Changing a minibinder against an aminotransferase-fold enzyme

The target was an aminotransferase class I/II-fold pyridoxal phosphate-dependent enzyme from Bacteroidota, possibly a single domain of it.

Target sequence: MGDRYESHLRKLRQTLRINSLQYRRAIAEYFPAETRISQPQGGFFLWVELDKRISTVELYKMALKQGISIAPGRMFTLQNQFDNCMRLRYGLPWSDQLEHTLKTLGTLAKSLYTL

Starting binder: MVYLYPGFDPNEVLSYLEELQKSSLFRKLKKKDRERIIDFYEKLKKGELSSEEIDNTYWWVFGKLN

Folding the sequences together gives this model.
């Protein structure tokens, strides 16, 4: 138990570190310019802030039609805030499908701030 | 379906539902929806819900408010 448990924790921590780097690279490449990313201490998600013109409730609706589910920032507050924010999970193993998913999400986000 | 959101932390959901029940948003909901939210809150406090049940019902709450 100790060695097996500690080995699993080490692998999980490495996976999360690698995934965080790949997410940041993909977001920098595919998402609108000036997208900001933060990682709450001890969290298993990235907090992503898009251009203030972009509604992540609307992004959620569009992404769902493409088979992609995100957590809009409005889910985490009852105040009128975080309209352009979302949580993204990064505990998933990195893959071509995940990169394609982030590219698709970035394309949808870009489409939302054109009038 | 590709899920790019974390599972929801039960303690965060509890805090959200506590604030919701005090809000004008909650008062504007239909009675059946208010009752479902109260039931969700009480079961969550008692630890009676699976992670899937928490996630599904929390998404339903989000849909009612947005």
């Amino acid at each position: 138990m100790g060695d097996r448990y500690e080995s699993h924790l080490r692998k999980l921590r490495q996976t999360l570190r690698i995934n965080s780097l790949q997410y940041r690279r993909a977001i920098a490449e595919y998402f609108p310019a000036e997208t900001r990313i933060s990682q709450p201490q001890g969290g298993f998600f990235l907090w992503v802030e898009l251009d203030k013109r972009i509604s992540t409730v609307e992004l959620y609706k569009m992404a769902l039609k493409q088979g992609i589910s995100i957590a809009p920032g409005r889910m985490f507050t009852l105040q009128n805030q975080f309209d352009n924010c979302m949580r993204l999970r990064y505990g998933l193993p990195w893959s071509d499908q995940l990169e394609h998913t982030l590219k698709t999400l970035g394309t949808l986000a870009k489409s939302l701030y054109t009038l | 379906m590709v899920y790019l959101y974390p599972g929801f932390d039960p303690n965060e959901v509890l805090s959200y539902l506590e604030e919701l029940q005090k809000s004008s948003l909650f008062r504007k909901l239909k009675k059946k929806d208010r009752e479902r939210i109260i039931d969700f809150y009480e079961k969550l406090k008692k630890g009676e819900l699976s992670s899937e049940e928490i996630d599904n019902t929390y998404w339903w709450v989000f849909g009612k408010l947005n």

All structures and binding effects here were computed, not measured, and may be mistaken.

Trial 1. We begin with Phe62Leu in the binder's fourth helix, where the ring rested against the target's Val57, Tyr60, Pro72, Arg74 and Met75. The variant was predicted to bind far worse than the starting design, which remained the template. It could not be placed reliably on the target. Leucine probably lacked the breadth to cover this largely hydrophobic patch.

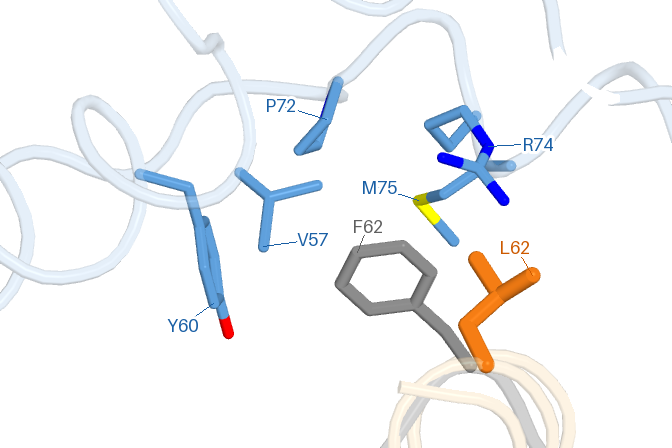
Phe62Leu overlaid on the earlier design's pose near target Val57, Tyr60, Pro72, Arg74 and Met75, with the old side chain gray, the new one orange and target residues blue. The close-ups each come from a single predicted structure, whose polar contacts are dashed; the text goes by what most predictions agree on, which may be fewer bonds.

Trial 2. Phe8Met replaced a ring in the binder's opening loop that touched the target's Met75 and Phe76. It was predicted to destabilize the complex and was set aside. Methionine reached only Phe76, and binder Tyr16 lost target Thr77. A flat, rigid ring may have bridged these residues better than a flexible chain.

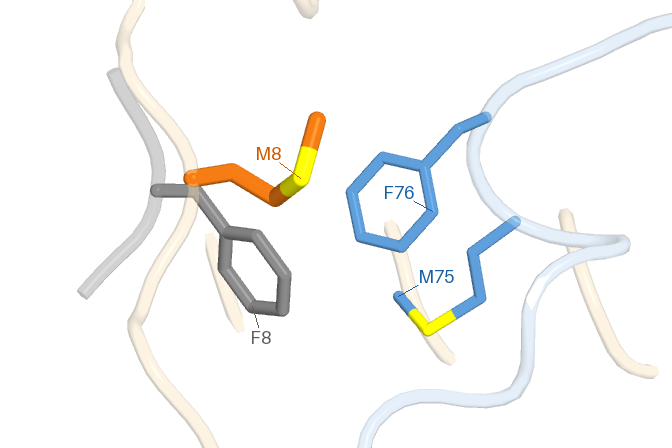
Phe8Met beside target Met75 and Phe76.

Trial 3. Next door, Gly7Pro changed a loop residue with no lasting target contact. This design was predicted to bind far better and became the template. Proline made no lasting contact either, and binder Phe62 lost target Val57, so contacts did not explain the gain. Proline restricts the backbone and may have held the loop in a suitable shape.

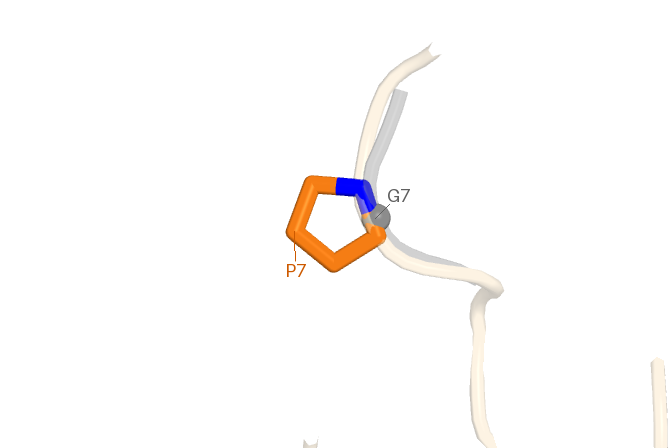
Gly7Pro, with no target residue near enough to be shown.

Trial 4. Tyr58Phe removed a hydroxyl from the fourth helix, where tyrosine lay against target Met75 and hydrogen-bonded to its backbone. A large destabilization of the complex was predicted, and tyrosine stayed. The ring still touched Met75, but the hydrogen bond was gone, suggesting that this small polar group was an important anchor.

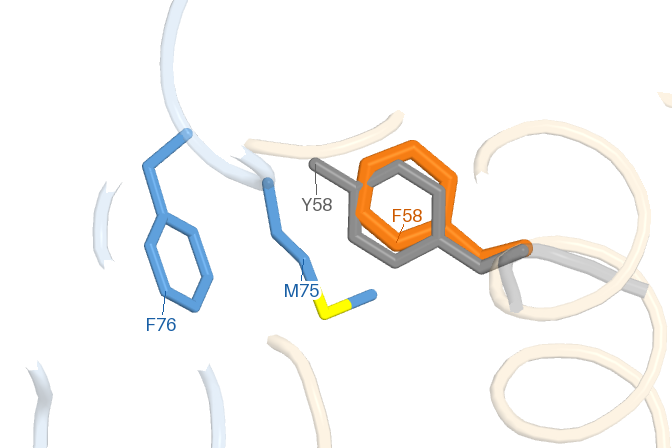
Tyr58Phe near target Met75 and Phe76.

Trial 5. Back in the opening loop, Leu4Phe enlarged a residue that touched target Ile68, Leu88 and Thr101 and formed backbone hydrogen bonds with Ser69 and Arg89. The variant was predicted to bind far worse and was dropped. The ring added target Tyr23, Ile70, Leu92, Leu98 and Leu102, yet the Arg89 bond disappeared, and binder Tyr5 lost target Ile70. Fitting the ring probably pulled the backbone out of position, at a cost the extra packing could not repay.

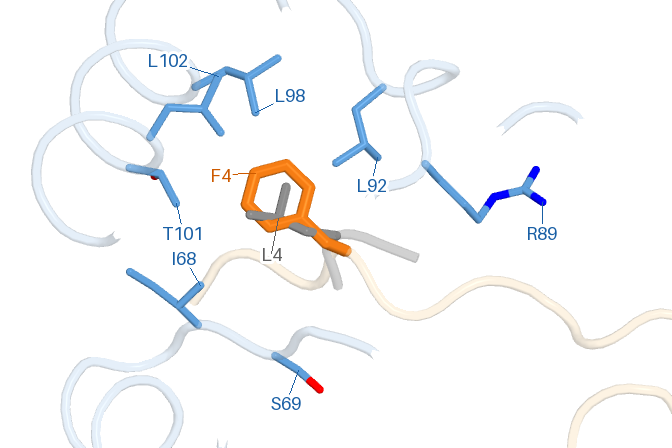
Leu4Phe among target Ile68, Ser69, Arg89, Leu92, Leu98, Thr101 and Leu102.

Trial 6. Leu4Lys put a charge in place of the same leucine, with its hydrophobic contacts and backbone bonds. This was predicted to destabilize the complex, so leucine remained. Lysine only grazed target Ser69, and the loop shifted: binder Val2 traded target Ser69 and Thr101 for Gln97, while binder Tyr3 bonded to target Gly67. The hydrophobic pocket likely could not accommodate a charge.

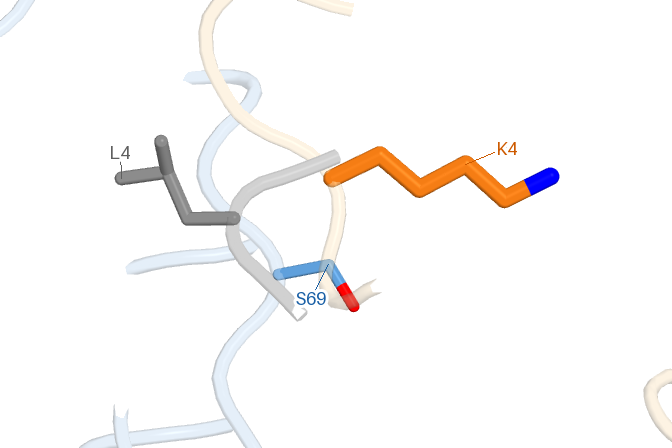
Leu4Lys near target Ser69, with the old binder overlaid on the new pose.

Trial 7. At the binder's far end, Asn66Ala trimmed a residue that just brushed target Arg74. Predicted binding was about the same, and the template stood. Alanine had no persistent contact, so that light touch apparently mattered little.

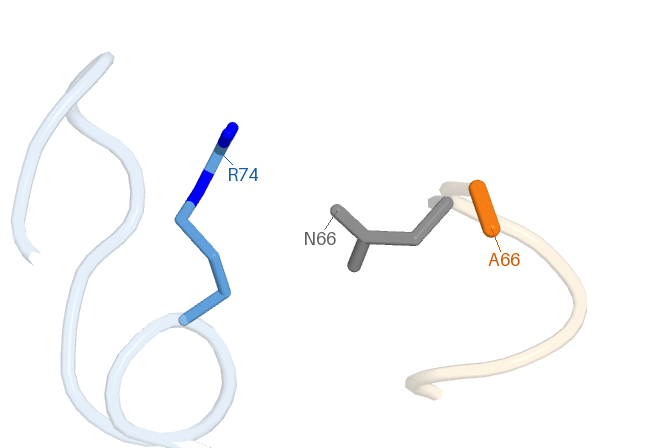
Asn66Ala near target Arg74.

Trial 8. Met1Phe changed the binder's first residue, which lay against target Leu64, Gly67 and Ile68. The prediction was for far worse binding, and methionine was retained. Phenylalanine kept Leu64 and Gly67 but missed Ile68. A flexible chain perhaps followed this surface more closely than a ring could.

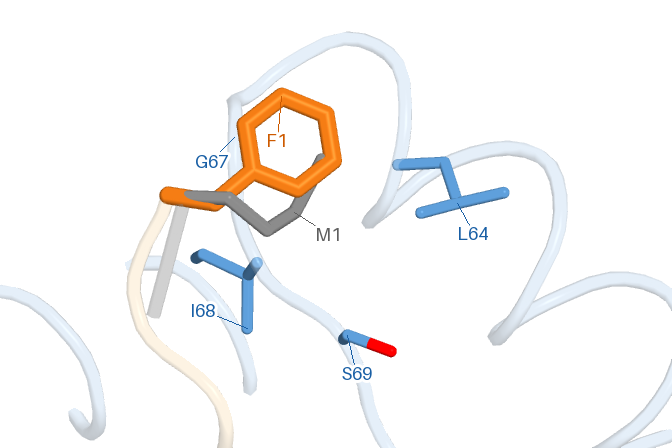
Met1Phe beside target Leu64, Gly67, Ile68 and Ser69.

Trial 9. Met1Phe was then paired with Leu65Met. The template's Met1 touched target Leu64, Gly67 and Ile68, while its Leu65, in the fourth helix, skimmed target Leu78. The pair was predicted to bind worse and was not kept. Phe1 again missed Ile68, though it now reached target Ser69. Met65 made no lasting contact, and binder Phe62 regained target Val57. The loss was smaller than with Met1Phe alone, so Leu65Met may have compensated indirectly.

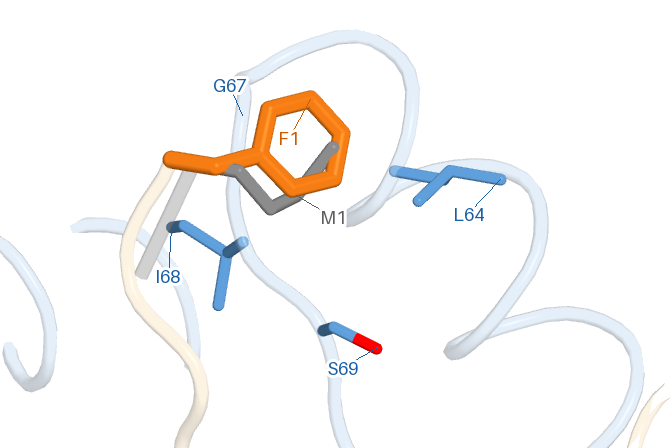
Met1Phe in the paired variant, beside target Leu64, Gly67, Ile68 and Ser69.

Trial 10. Tyr5Glu replaced a loop residue lying along the target strand at Ser69, Ile70 and Ala71. The change was predicted to destabilize the complex and was discarded. Glutamate kept Ile70 and Ala71 and hydrogen-bonded to Ser69 through both backbone and side chain, while binder Trp59 lost target Ala71. The cost of stripping water from an acid may have outweighed the new bonds.

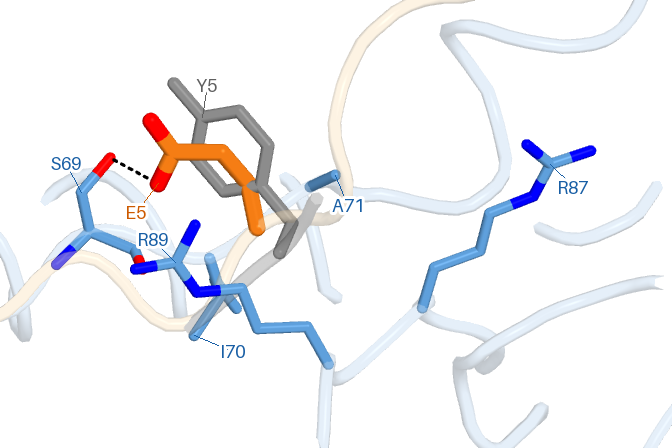
Tyr5Glu near target Ser69, Ile70, Ala71, Arg87 and Arg89.

Trial 11. Tyr3Lys exchanged a loop residue whose only partner was target Ser69. The design was predicted to bind better, and it became the template. Lysine made just glancing contact with target Ser69, Arg89 and Leu92, and binder Val2 lost target Thr101. These contacts offered no clear explanation, though a flexible side chain may have let the loop settle more easily.

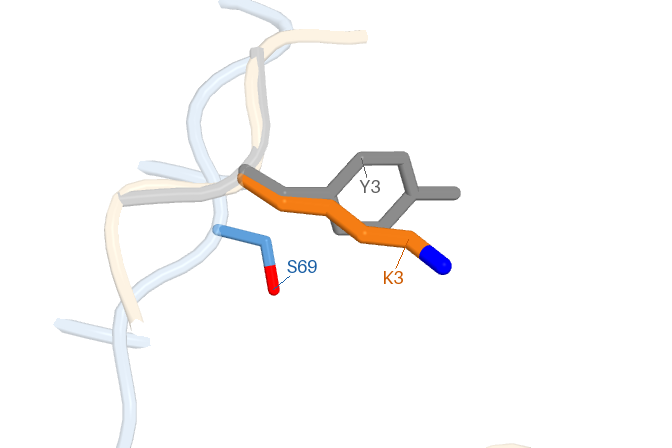
Tyr3Lys beside target Ser69.

Trial 12. Tyr5Asp and Glu12Gln came together. Tyr5 lay along target Ser69, Ile70 and Ala71, and Glu12, in the first helix, formed a salt bridge with target Arg87. Worse binding was predicted, and neither change was carried forward. Aspartate kept the strand contacts and hydrogen-bonded to Ser69, while Gln12 touched target Phe76 and lacked the salt bridge. The new acid, the missing bridge or both could have been responsible.

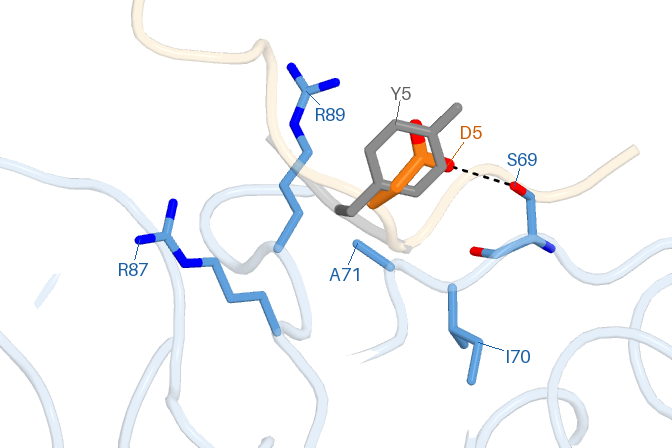
Tyr5Asp near target Ser69, Ile70, Ala71, Arg87 and Arg89.

Trial 13. Phe62Trp enlarged the ring that now touched target Pro72, Arg74 and Met75. This was predicted to destabilize the complex, so phenylalanine stayed. Tryptophan touched target Val57 and Met75, and binder Glu19 gained target Leu78 and Gln79, but binder Trp59 lost target Ile70, Ala71 and Pro72. The bulkier ring probably displaced its helix. With leucine also disfavored, this site seemed sensitive to both size and shape.

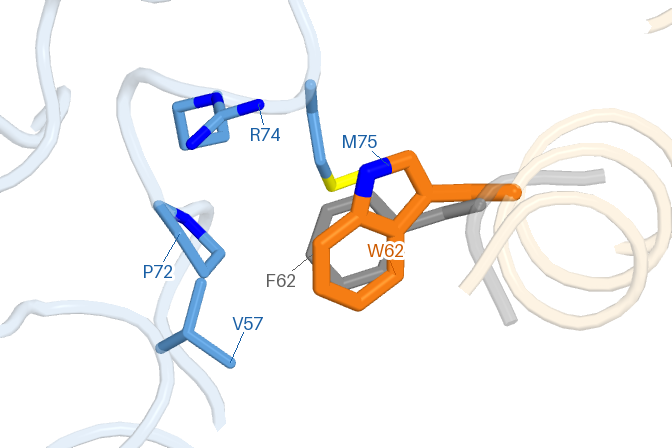
Phe62Trp near target Val57, Pro72, Arg74 and Met75.

Trial 14. Tyr5Gly was combined with Trp59Tyr. Tyr5 touched target Ser69, Ile70 and Ala71, while Trp59, in the fourth helix, covered target Tyr60, Ile70, Ala71, Pro72 and Met75. Together they were predicted to stabilize the complex, giving a new template. Tyr59 kept Tyr60 and Met75 and hydrogen-bonded to the Ile70 backbone. The backbone of Gly5 bonded to target Ser69 and Arg87, and that of binder Pro7 to Arg87, although binder Leu4 and Pro6 lost some packing. Reduced bulk may have made room for these bonds, but neither change was tested alone.

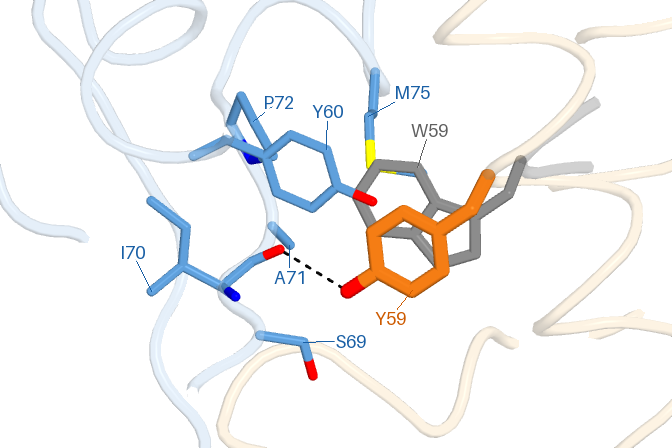
Trp59Tyr among target Tyr60, Ser69, Ile70, Ala71, Pro72 and Met75.

Trial 15. Leu4Met revisited the leucine, which now touched target Leu88 and still bonded to the backbone of Ser69 and Arg89. Predicted binding was essentially unchanged, and the template stayed. Methionine added target Tyr23, Leu98 and Thr101. Unlike phenylalanine and lysine, it preserved both backbone bonds, which may be why it was tolerated.

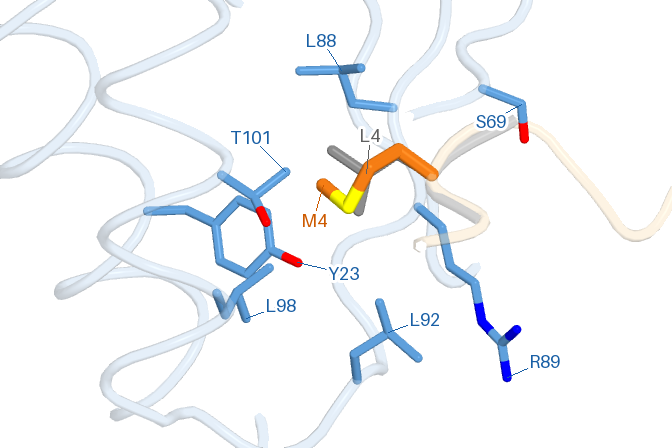
Leu4Met among target Tyr23, Ser69, Leu88, Arg89, Leu92, Leu98 and Thr101.

Trial 16. Val2Leu lengthened a loop residue that touched target Thr101 and formed backbone bonds with Gly67 and Ser69. The complex was predicted to be about as stable as before, and valine was retained. Leucine kept those interactions and added target Leu98, suggesting that the backbone mattered more here than extra reach.

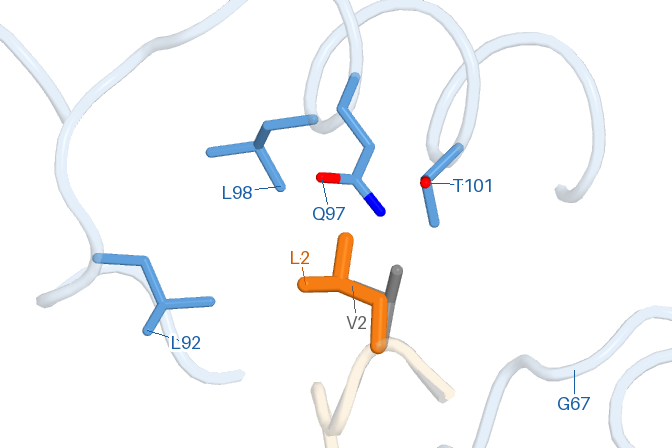
Val2Leu near target Gly67, Leu92, Gln97, Leu98 and Thr101.

Trial 17. Lys3Met removed the charge from a residue that lightly touched target Ser69, Arg89 and Leu92. The variant was predicted to bind about equally well, leaving the template in place. Methionine rested against Ser69, and binder Val2 gained target Gln97. The earlier gain from lysine therefore probably owed more to replacing tyrosine than to adding charge.

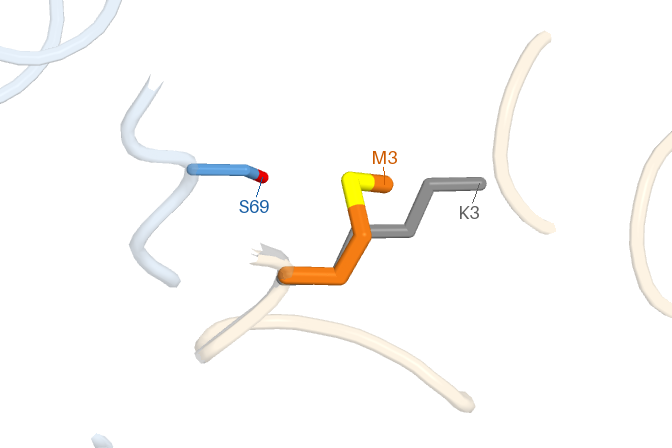
Lys3Met beside target Ser69.

The best design was the template from trial 14, carrying Tyr3Lys, Tyr5Gly, Gly7Pro and Trp59Tyr. It was predicted to bind far better than the starting design, with a confidently modelled interface.

Final binder: MVKLGPPFDPNEVLSYLEELQKSSLFRKLKKKDRERIIDFYEKLKKGELSSEEIDNTYYWVFGKLN

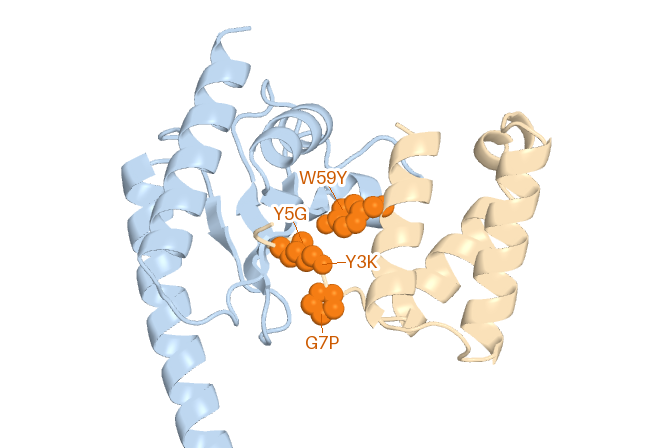
The final complex, with the target pale blue, the binder pale orange and side chains that differ from the start as orange spheres.

So what did this target want? The predictions favored an opening loop whose backbone, at positions 2, 4, 5 and 7, hydrogen-bonded to target Gly67, Ser69, Arg87 and Arg89. They favored methionine at 1, valine or leucine at 2, a flexible side chain at 3, leucine or methionine at 4 and, most strongly, proline at 7.

They also favored aromatic rings around target Met75: phenylalanine at 8 and 62, and tyrosine with its hydroxyl at 58. Tyrosine at 59 was favored together with glycine at 5. Binder Tyr16 and Leu20 covered target Leu78 but were never varied.

The predictions argued against phenylalanine at 1 or 4, lysine at 4, an acid at 5, and either leucine or tryptophan at 62. Extra hydrophobic contact alone brought no predicted gain, and keeping the backbone bonds appeared to matter more.